The target is a DUF4019 domain-containing protein from the Pseudomonas syringae group.

Target sequence: MFTCAFNAVADEPYDGIPDALLSKLAVNDYEGAVDSIFSNMKDDQAAQFKAGFLSTAKEWGNYTYSELYRTEAIGSRLVRLTYIIGTDKRPMMLTMTLYKPTQRWDIRGFQFTTKLDEIMKQSVVND

Starting nanobody, numbered sequentially along the chain: QVQLQESGGGLVQAGGSLRLSCAASGRTISDLDVGWFRKAPGKEREFVAAINGYNGIIYYADSVKGRFAFSRDNAKNTVYLQMNSLKPEDTAVYYCVASGWHSFFGSDPELYDYWGQGTQVTVSS

Predicted starting complex, target first:
């Protein structure tokens, strides 16, 4: 079998959380994006996240591309993933902090910035 | 660069009120997530409240909901924490914190790059 654009593979890292979110963002499906990761948050945090995300993400612009910029892992159960996300309005960066306390990954942090000064700080010169 | 200056701490009887202030300089607070953490002796730093500067949504720890009120005055580049119905367990050093990044649930202290020096709040019975 040969598939050139997309291949649905069972062993997505981190319970598929980043890929699920980003694939929905790629088609400007903001409600689908938050719903794809809703069960990986604590109940109180999930409602706050959904309200905040939906009120905000439409202002980012139309998605054009994303790239995993940095992975910061401590052991096998804690990771922070940083993505560059391009839209028709601006570049932005998004980080997800993920933790696996038992059998499933939780989202413990979610940050973004649209400020060029903050984005450029991520490119440590000579390193 | 962001500088944060807290004020308004002190000694208060249980059931009383205090208002903390945090004046920011170096950046406009509407561009920042800003919040409050507290540290009591022998305990980990605890999230209290924060605002997402991008969308204006305010988040509270469950232990303070209904008793504390966070507000922001963009003209003064200052945030406030109105603390009502204070309990002895609210005794702590309160830190103003800020980040140039935005979050929808910013309870992790590692999310914040800028920290004030702290102001002591002591609640006596």
């Amino acid at each position: 079998m040969f598939t050139c654009a997309f291949n649905a593979v069972a062993d997505e890292p981190y319970d598929g959380i980043p890929d699920a979110l980003l694939s929905k963002l790629a088609v400007n499906d903001y409600e689908g994006a938050v719903d794809s990761i809703f069960s990986n948050m604590k109940d109180d945090q999930a409602a706050q996240f959904k309200a905040g995300f939906l009120s905000t993400a439409k202002e980012w612009g139309n998605y054009t591309y994303s790239e995993l910029y940095r992975t910061e892992a401590i052991g096998s159960r804690l990771v922070r993933l940083t993505y560059i996300i391009g839209t028709d309005k601006r570049p932005m960066m998004l980080t997800m902090t993920l933790y696996k306390p038992t059998q499933r990954w939780d989202i413990r942090g979610f940050q973004f910035t649209t400020k060029l000064d903050e984005i450029m700080k991520q490119s440590v010169v000579n390193d | 660069q962001v500088q944060l200056q807290e004020s308004g701490g002190g000694l208060v009887q249980a059931g009383g009120s205090l208002r903390l202030s945090c004046a920011a300089s170096g950046r406009t607070i509407s561009d920042l997530d800003v919040g409050w953490f507290r540290k009591a002796p022998g305990k980990e730093r605890e999230f209290v409240a924060a605002i997402n500067g991008y969308n204006g949504i305010i988040y509270y720890a469950d232990s303070v909901k209904g008793r504390f009120a966070f507000s922001r005055d963009n003209a003064k580049n200052t945030v406030y924490l109105q603390m009502n119905s204070l309990k002895p367990e609210d005794t702590a050093v309160y830190y103003c914190v800020a980040s140039g990044w935005h979050s929808f649930f910013g309870s992790d202290p590692e999310l914040y790059d800028y920290w004030g020096q702290g102001t002591q709040v002591t609640v006596s019975s």

Every structure and binding outcome here is a computed prediction, and nothing has been measured.

## Trial 1

What happens when the starting binder takes glutamate in place of Tyr59 (CDR2) and leucine in place of Phe104 (CDR3)?

Predicted affinity falls. Phe104 lies against the target's Phe49, Phe53, Trp60, Phe110 and Phe112, and leucine keeps only part of this aromatic patch as the binder shifts. Glu59 only grazes target Gln48, where tyrosine packs. Either loss could matter, and the starting design remains the current lead.

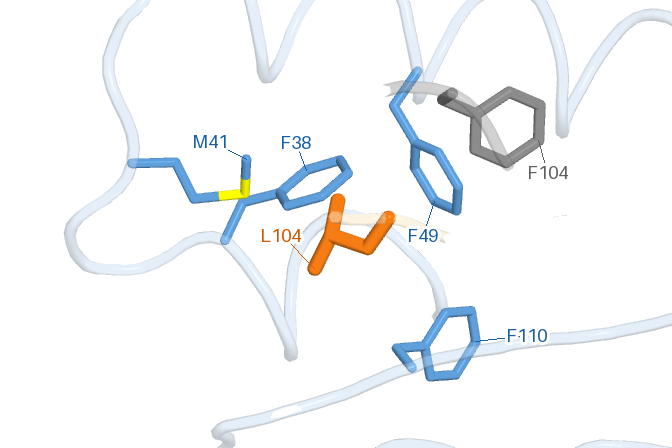
Leucine in place of Phe104 near target Met41, Phe49 and Phe110, with the old binder overlaid on the new pose (old side chain gray, new orange, target blue). Here and below, any dashes link polar atoms that lie close in one sampled model; only those that persist from model to model count as bonds in the text.

## Trial 2

How does the binder fare with phenylalanine in place of Tyr54 (CDR2) and alanine in place of Phe104?

It underperforms in silico, so neither mutation stays. Phe54 moves onto target Gly52 and Phe53, which Phe104 had covered, while Ala104 sits by target Phe38, Phe49 and Phe110. A methyl group probably cannot replace a ring's buried surface.

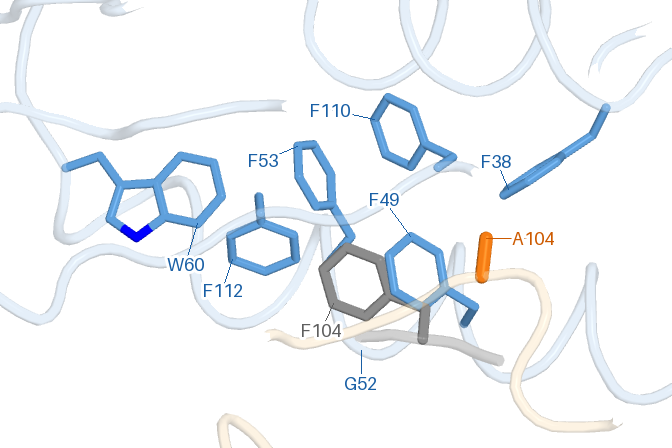
Alanine in place of Phe104, with target Phe38, Phe49, Phe53 and Phe110.

## Trial 3

What follows from phenylalanine in place of Ile57 (CDR2) and leucine in place of Phe105 (CDR3)?

Computed binding goes up, making this the current lead. Where isoleucine only brushes the target, Phe57 rests on its Gln48, Ala51 and Gly52; small helix residues plausibly leave room for a flat ring. Leu105 keeps target Phe49 and Gly109, trading Met41 and Phe110 for Ile107 and Arg108. Either mutation may be responsible.

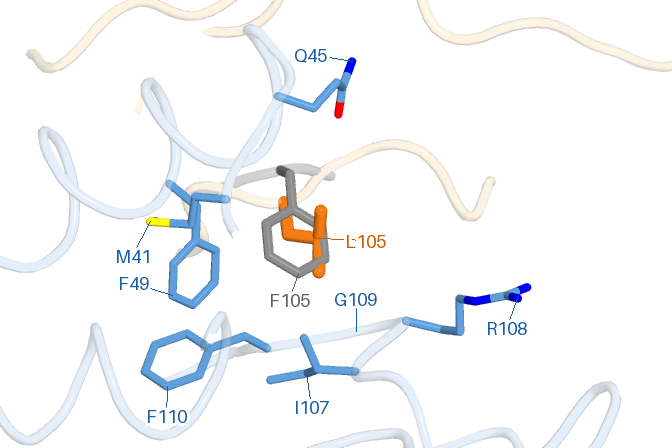
Leucine in place of Phe105, with target Phe49, Ile107, Arg108 and Gly109.

## Trial 4

What is the effect of phenylalanine in place of both Tyr54 and Leu111 (CDR3)?

The modelled interaction gets weaker, and the current lead stands. Phe54 retains most of tyrosine's packing but loses target Trp60. The binder's Phe111 still touches target Gln111, without leucine's backbone hydrogen bond to it. The two costs cannot be separated here.

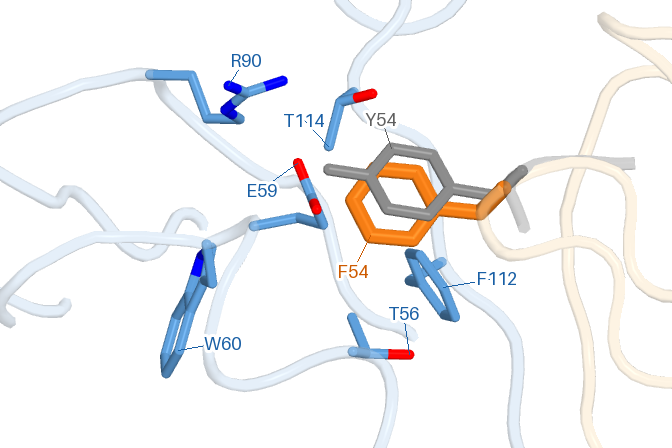
Phenylalanine in place of Tyr54, with target Thr56, Glu59, Trp60 and Phe112.

## Trial 5

Suppose phenylalanine in place of Tyr54 comes with aspartate in place of Gly56, also in CDR2. What then?

Predicted binding is weaker, and both are dropped. Phe54 loses target Thr56 and Glu59. Position 56 makes no lasting contact either way, but neighboring Asn55 gives up hydrogen bonds to target Ser55 and Thr56, suggesting a disturbed loop.

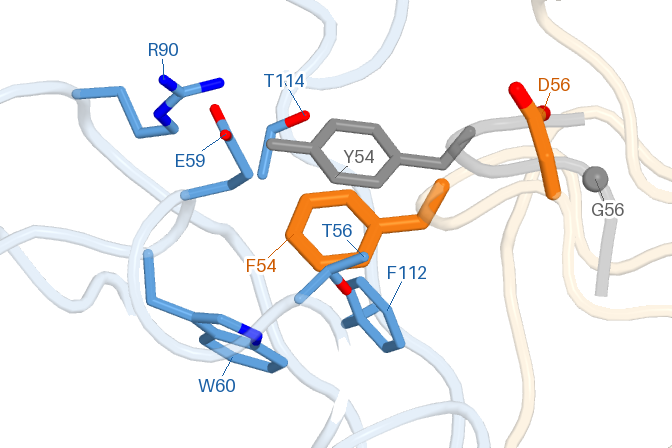
Phenylalanine in place of Tyr54 and aspartate in place of Gly56, with target Thr56, Glu59 and Trp60.

## Trial 6

How does CDR3 respond to tyrosine in place of His102 and glutamine in place of Leu111?

Predicted affinity falls sharply, leaving the current lead unchanged. His102 pairs backbone to backbone with target Phe112, and Leu111 contacts target Gln111 on the same strand. The variant has no reliably modelled pose, so its contacts cannot explain the loss.

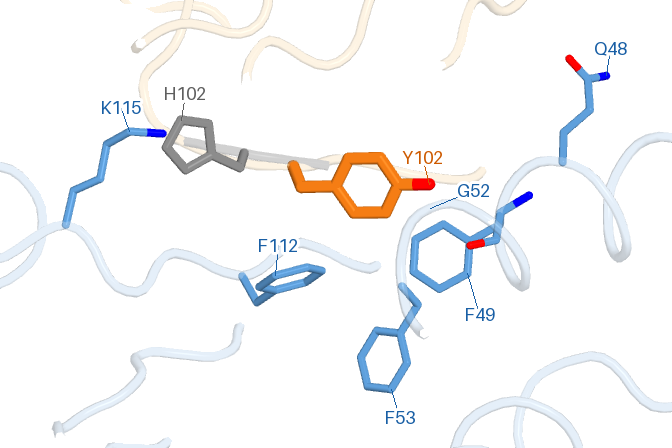
Tyrosine in place of His102, with target Phe49, Phe53, Phe112 and Lys115.

## Trial 7

What comes of glycine in place of Asn55 and tryptophan in place of Phe57?

Computed binding goes far down, and neither is kept. Glycine has no amide side chain to maintain Asn55's hydrogen bonds with target Ser55 and Thr56, a likely cost. Trp57 still covers target Ala51 and Gly52 but loses Gln48 despite its size.

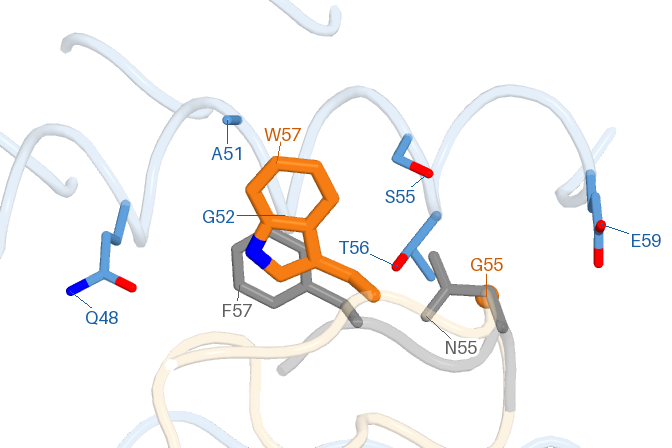
Glycine in place of Asn55 and tryptophan in place of Phe57, with target Ala51, Gly52, Ser55 and Thr56.

## Trial 8

What about lysine in place of Asn55 and arginine in place of Phe104?

This variant underperforms badly in silico and is discarded. Long, charged side chains replace a compact hydrogen bonder and a ring set among target aromatics. A chemical mismatch is plausible, but the pose is too uncertain to confirm it.

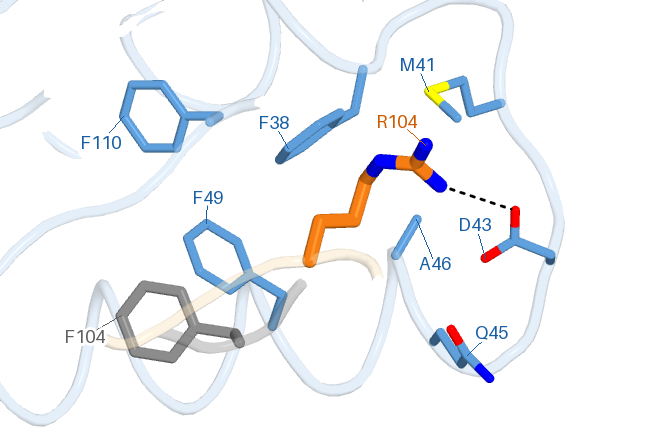
Arginine in place of Phe104, with target Phe38, Asp43, Phe49 and Phe110.

## Trial 9

What happens with proline in place of Gly106 (CDR3) and phenylalanine in place of Leu111?

Predicted binding is stronger, and both enter the current lead. Glycine has no stable contact, whereas Pro106 packs against target Phe49 and may stiffen the loop. Phe111 again touches target Gln111 without the backbone hydrogen bond, and the binder's Asn52 gains a bond to target Thr56. Proline is a plausible contributor, though untested alone.

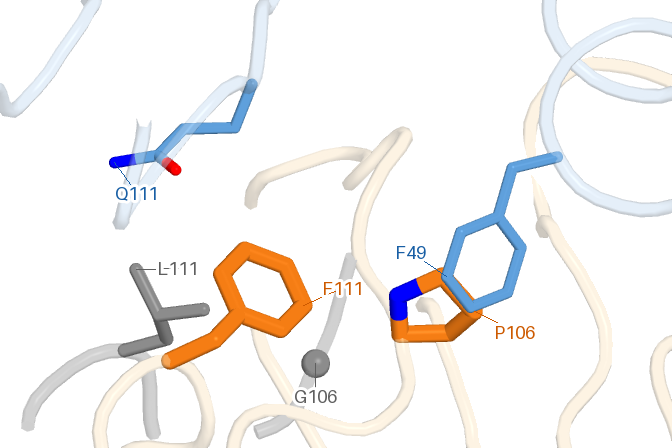
Proline in place of Gly106 and phenylalanine in place of Leu111, with target Phe49 and Gln111.

## Trial 10

How do isoleucine in place of Ser103 and tyrosine in place of Ser107, both in CDR3, affect the binder?

Predicted affinity falls, so the serines stay. Ile103 skims target Phe110 and Gln111, just as serine does. Tyr107 reaches target Gln45, but the binder's Tyr59 and Pro106 come off target Phe49. The added bulk may displace more useful packing.

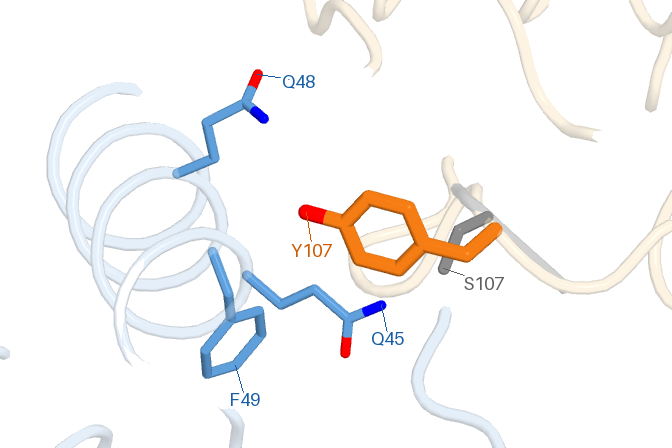
Tyrosine in place of Ser107, with target Gln45, Gln48 and Phe49.

## Trial 11

What results from arginine in place of Phe104 and proline in place of Asp108 (CDR3)?

The modelled interaction gets much weaker, and the current lead holds. The binder shifts, with Arg104 leaving target Phe53, Trp60 and Phe112 and forming a salt bridge to Asp43. That seems a poor exchange for aromatic burial. Pro108 loses aspartate's faint contact with target Arg108.

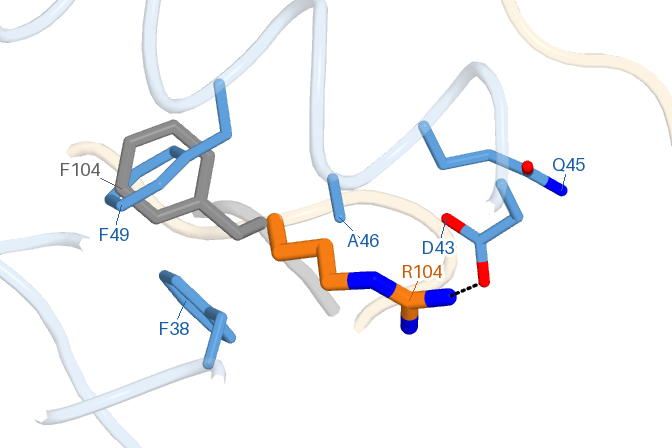
Arginine in place of Phe104 near target Phe38, Asp43 and Phe49, with the old binder overlaid on the new pose.

## Trial 12

How does the current lead respond to phenylalanine in place of Tyr54 and alanine in place of Phe104?

Computed binding drops steeply, and the pair is rejected again. In the current lead, Tyr54 hydrogen-bonds to target Arg90 and the Glu59 backbone; phenylalanine has no hydroxyl to offer. Ala104 keeps its backbone bond to target Phe110 but loses Phe53, Trp60 and Phe112, and the pose moves.

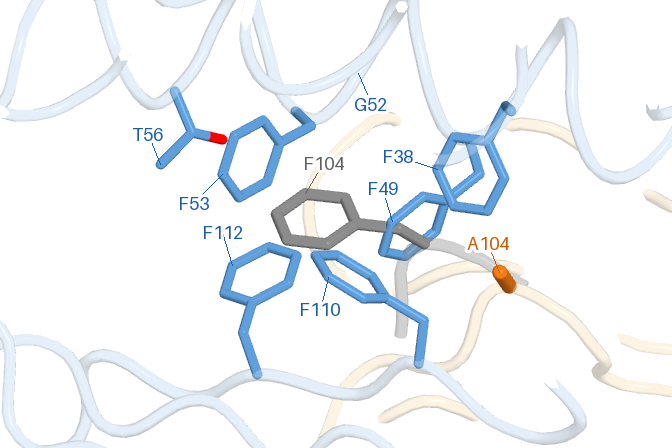
Alanine in place of Phe104, with target Phe38, Phe49, Phe53 and Phe110.

## Trial 13

What do serine in place of His102 and methionine in place of Pro106 do?

Predicted binding is much weaker, so neither carries forward. Ser102 preserves histidine's backbone bond and packing with target Phe112. Met106 loses target Phe49 and only grazes Gln48. This hints that proline's compact ring matters, though serine may share the blame.

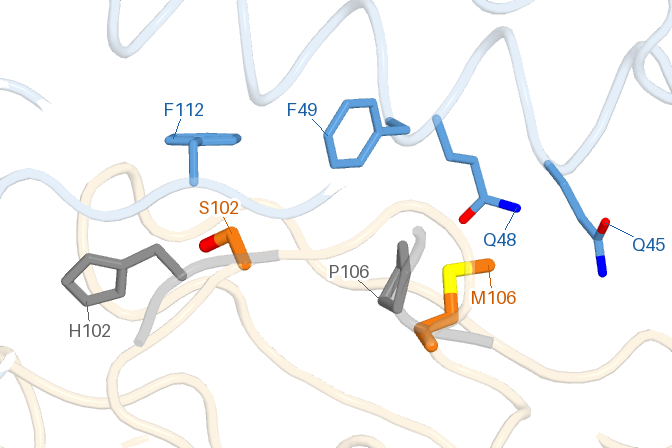
Serine in place of His102 and methionine in place of Pro106, with target Gln48, Phe49 and Phe112.

## Trial 14

What is the outcome with serine in place of Tyr54 and leucine in place of Ile58 (CDR2)?

Predicted affinity falls a long way, and the current lead stays. Ser54 loses packing on target Trp60 and Phe112 and the bonds to Glu59 and Arg90. Its hydroxyl probably needs the ring's reach. Position 58 hardly touches target Gln48 with either side chain.

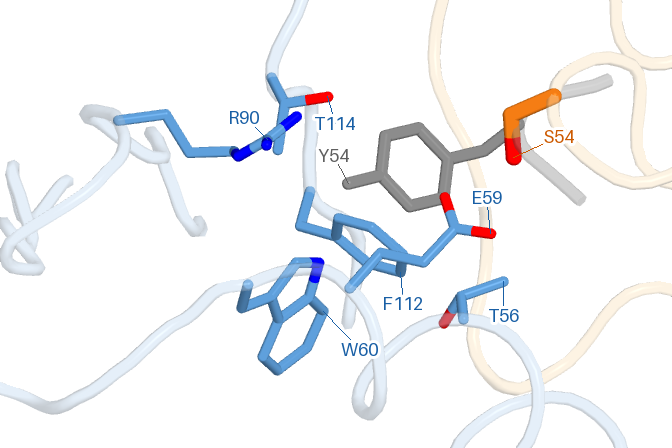
Serine in place of Tyr54, with target Glu59, Trp60, Arg90 and Phe112.

## Trial 15

How does threonine fare in place of both Ile58 and Phe104?

The design heavily underperforms in silico and is set aside. Thr58 remains marginal beside target Gln48. Thr104 adds a hydrogen bond to the target's Phe110 backbone but abandons Phe53, Trp60 and Phe112 as the binder shifts. The polar contact apparently cannot make up for the ring.

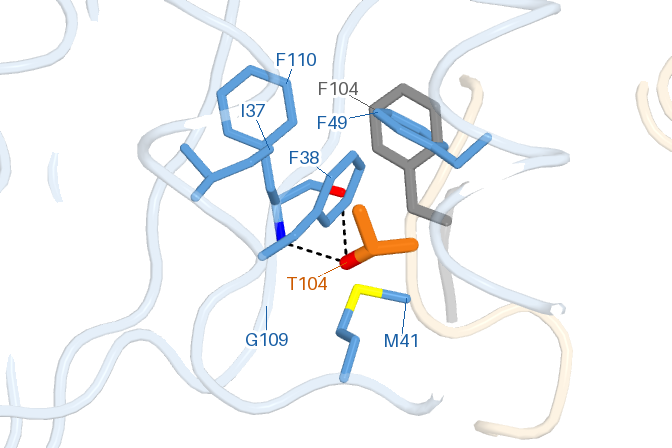
Threonine in place of Phe104 near target Phe38, Phe49 and Phe110, with the old binder overlaid on the new pose.

## Trial 16

What changes with leucine in place of Phe57 and phenylalanine in place of Tyr59?

The modelled interaction weakens greatly, and both are dropped. Leu57 loses the ring's packing on target Ala51 and Gly52. Phe59 keeps target Gln48 and Phe49 but also leaves Gly52. The binder's Asn52 and Tyr54 lose hydrogen bonds too, suggesting that CDR2 sits less snugly.

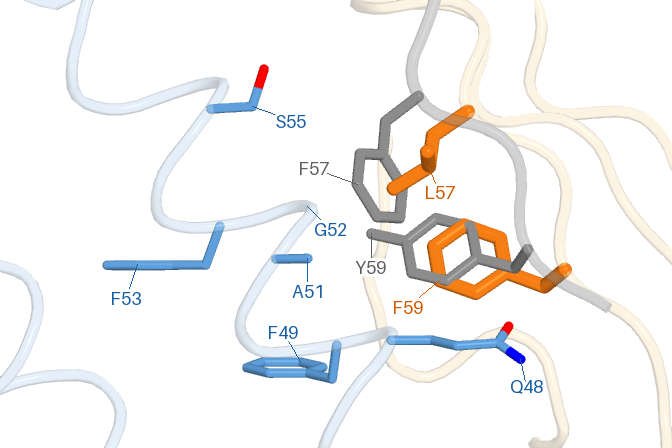
Leucine in place of Phe57 and phenylalanine in place of Tyr59, with target Gln48, Phe49, Ala51 and Gly52.

## Trial 17

What follows from tyrosine in place of Leu32 (CDR1) and serine in place of Gly100 (CDR3)?

Predicted affinity rises, and both join the current lead. Glycine only brushes the target, while Ser100 hydrogen-bonds to its Glu118 and, through the backbone, Lys115. The binder's Arg27 and Asp31 lose salt bridges to those same residues. Position 32 makes no lasting contact before or after, so serine is the likelier contributor, though tyrosine could act indirectly.

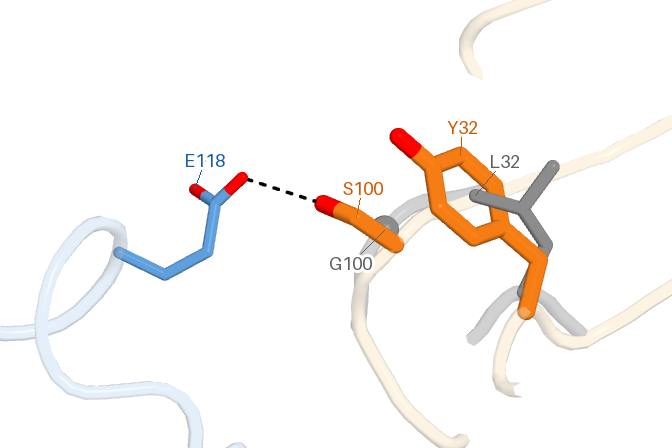
Serine in place of Gly100 and tyrosine in place of Leu32, with target Glu118.

## The resulting design

The best design overall carries Tyr32, Phe57, Ser100, Leu105, Pro106 and Phe111. Its interface is confidently modelled, and its predicted binding is far stronger than the starting nanobody's.

Final sequence: QVQLQESGGGLVQAGGSLRLSCAASGRTISDYDVGWFRKAPGKEREFVAAINGYNGFIYYADSVKGRFAFSRDNAKNTVYLQMNSLKPEDTAVYYCVASSWHSFLPSDPEFYDYWGQGTQVTVSS

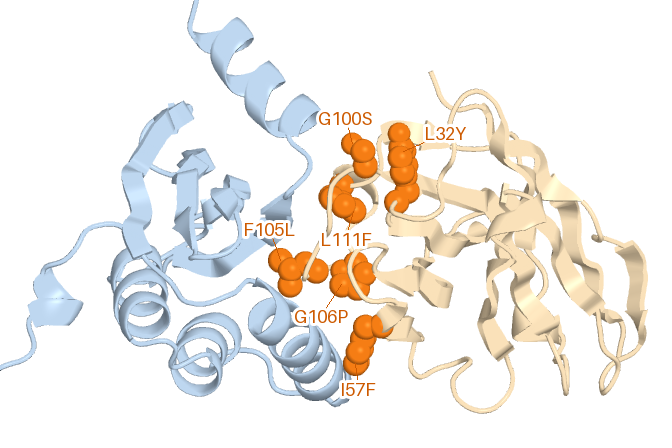
The whole final complex, with the target pale blue, the binder pale orange and side chains that differ from the start as orange spheres.

## What the target wants

Because mutations came in pairs, these preferences are inferences. In CDR3, the predictions favor phenylalanine at 104, against the target's Phe53, Trp60, Phe110 and Phe112, with leucine at 105 and proline at 106 on target Phe49. Trp101, never varied, and His102 lie along the target strand around Phe112. A small hydrogen bonder at 100 suits target Lys115 and Glu118.

In CDR2, they favor tyrosine at 54 for both ring and hydroxyl, asparagine at 55 for target Ser55 and Thr56, and Phe57 and Tyr59 over the helix around target Gly52.

They argue against smaller or charged residues at 104, replacing Tyr54 or Asn55, and extra bulk at 103 and 107 together. A new salt bridge or hydrogen bond is not expected to repay lost aromatic packing.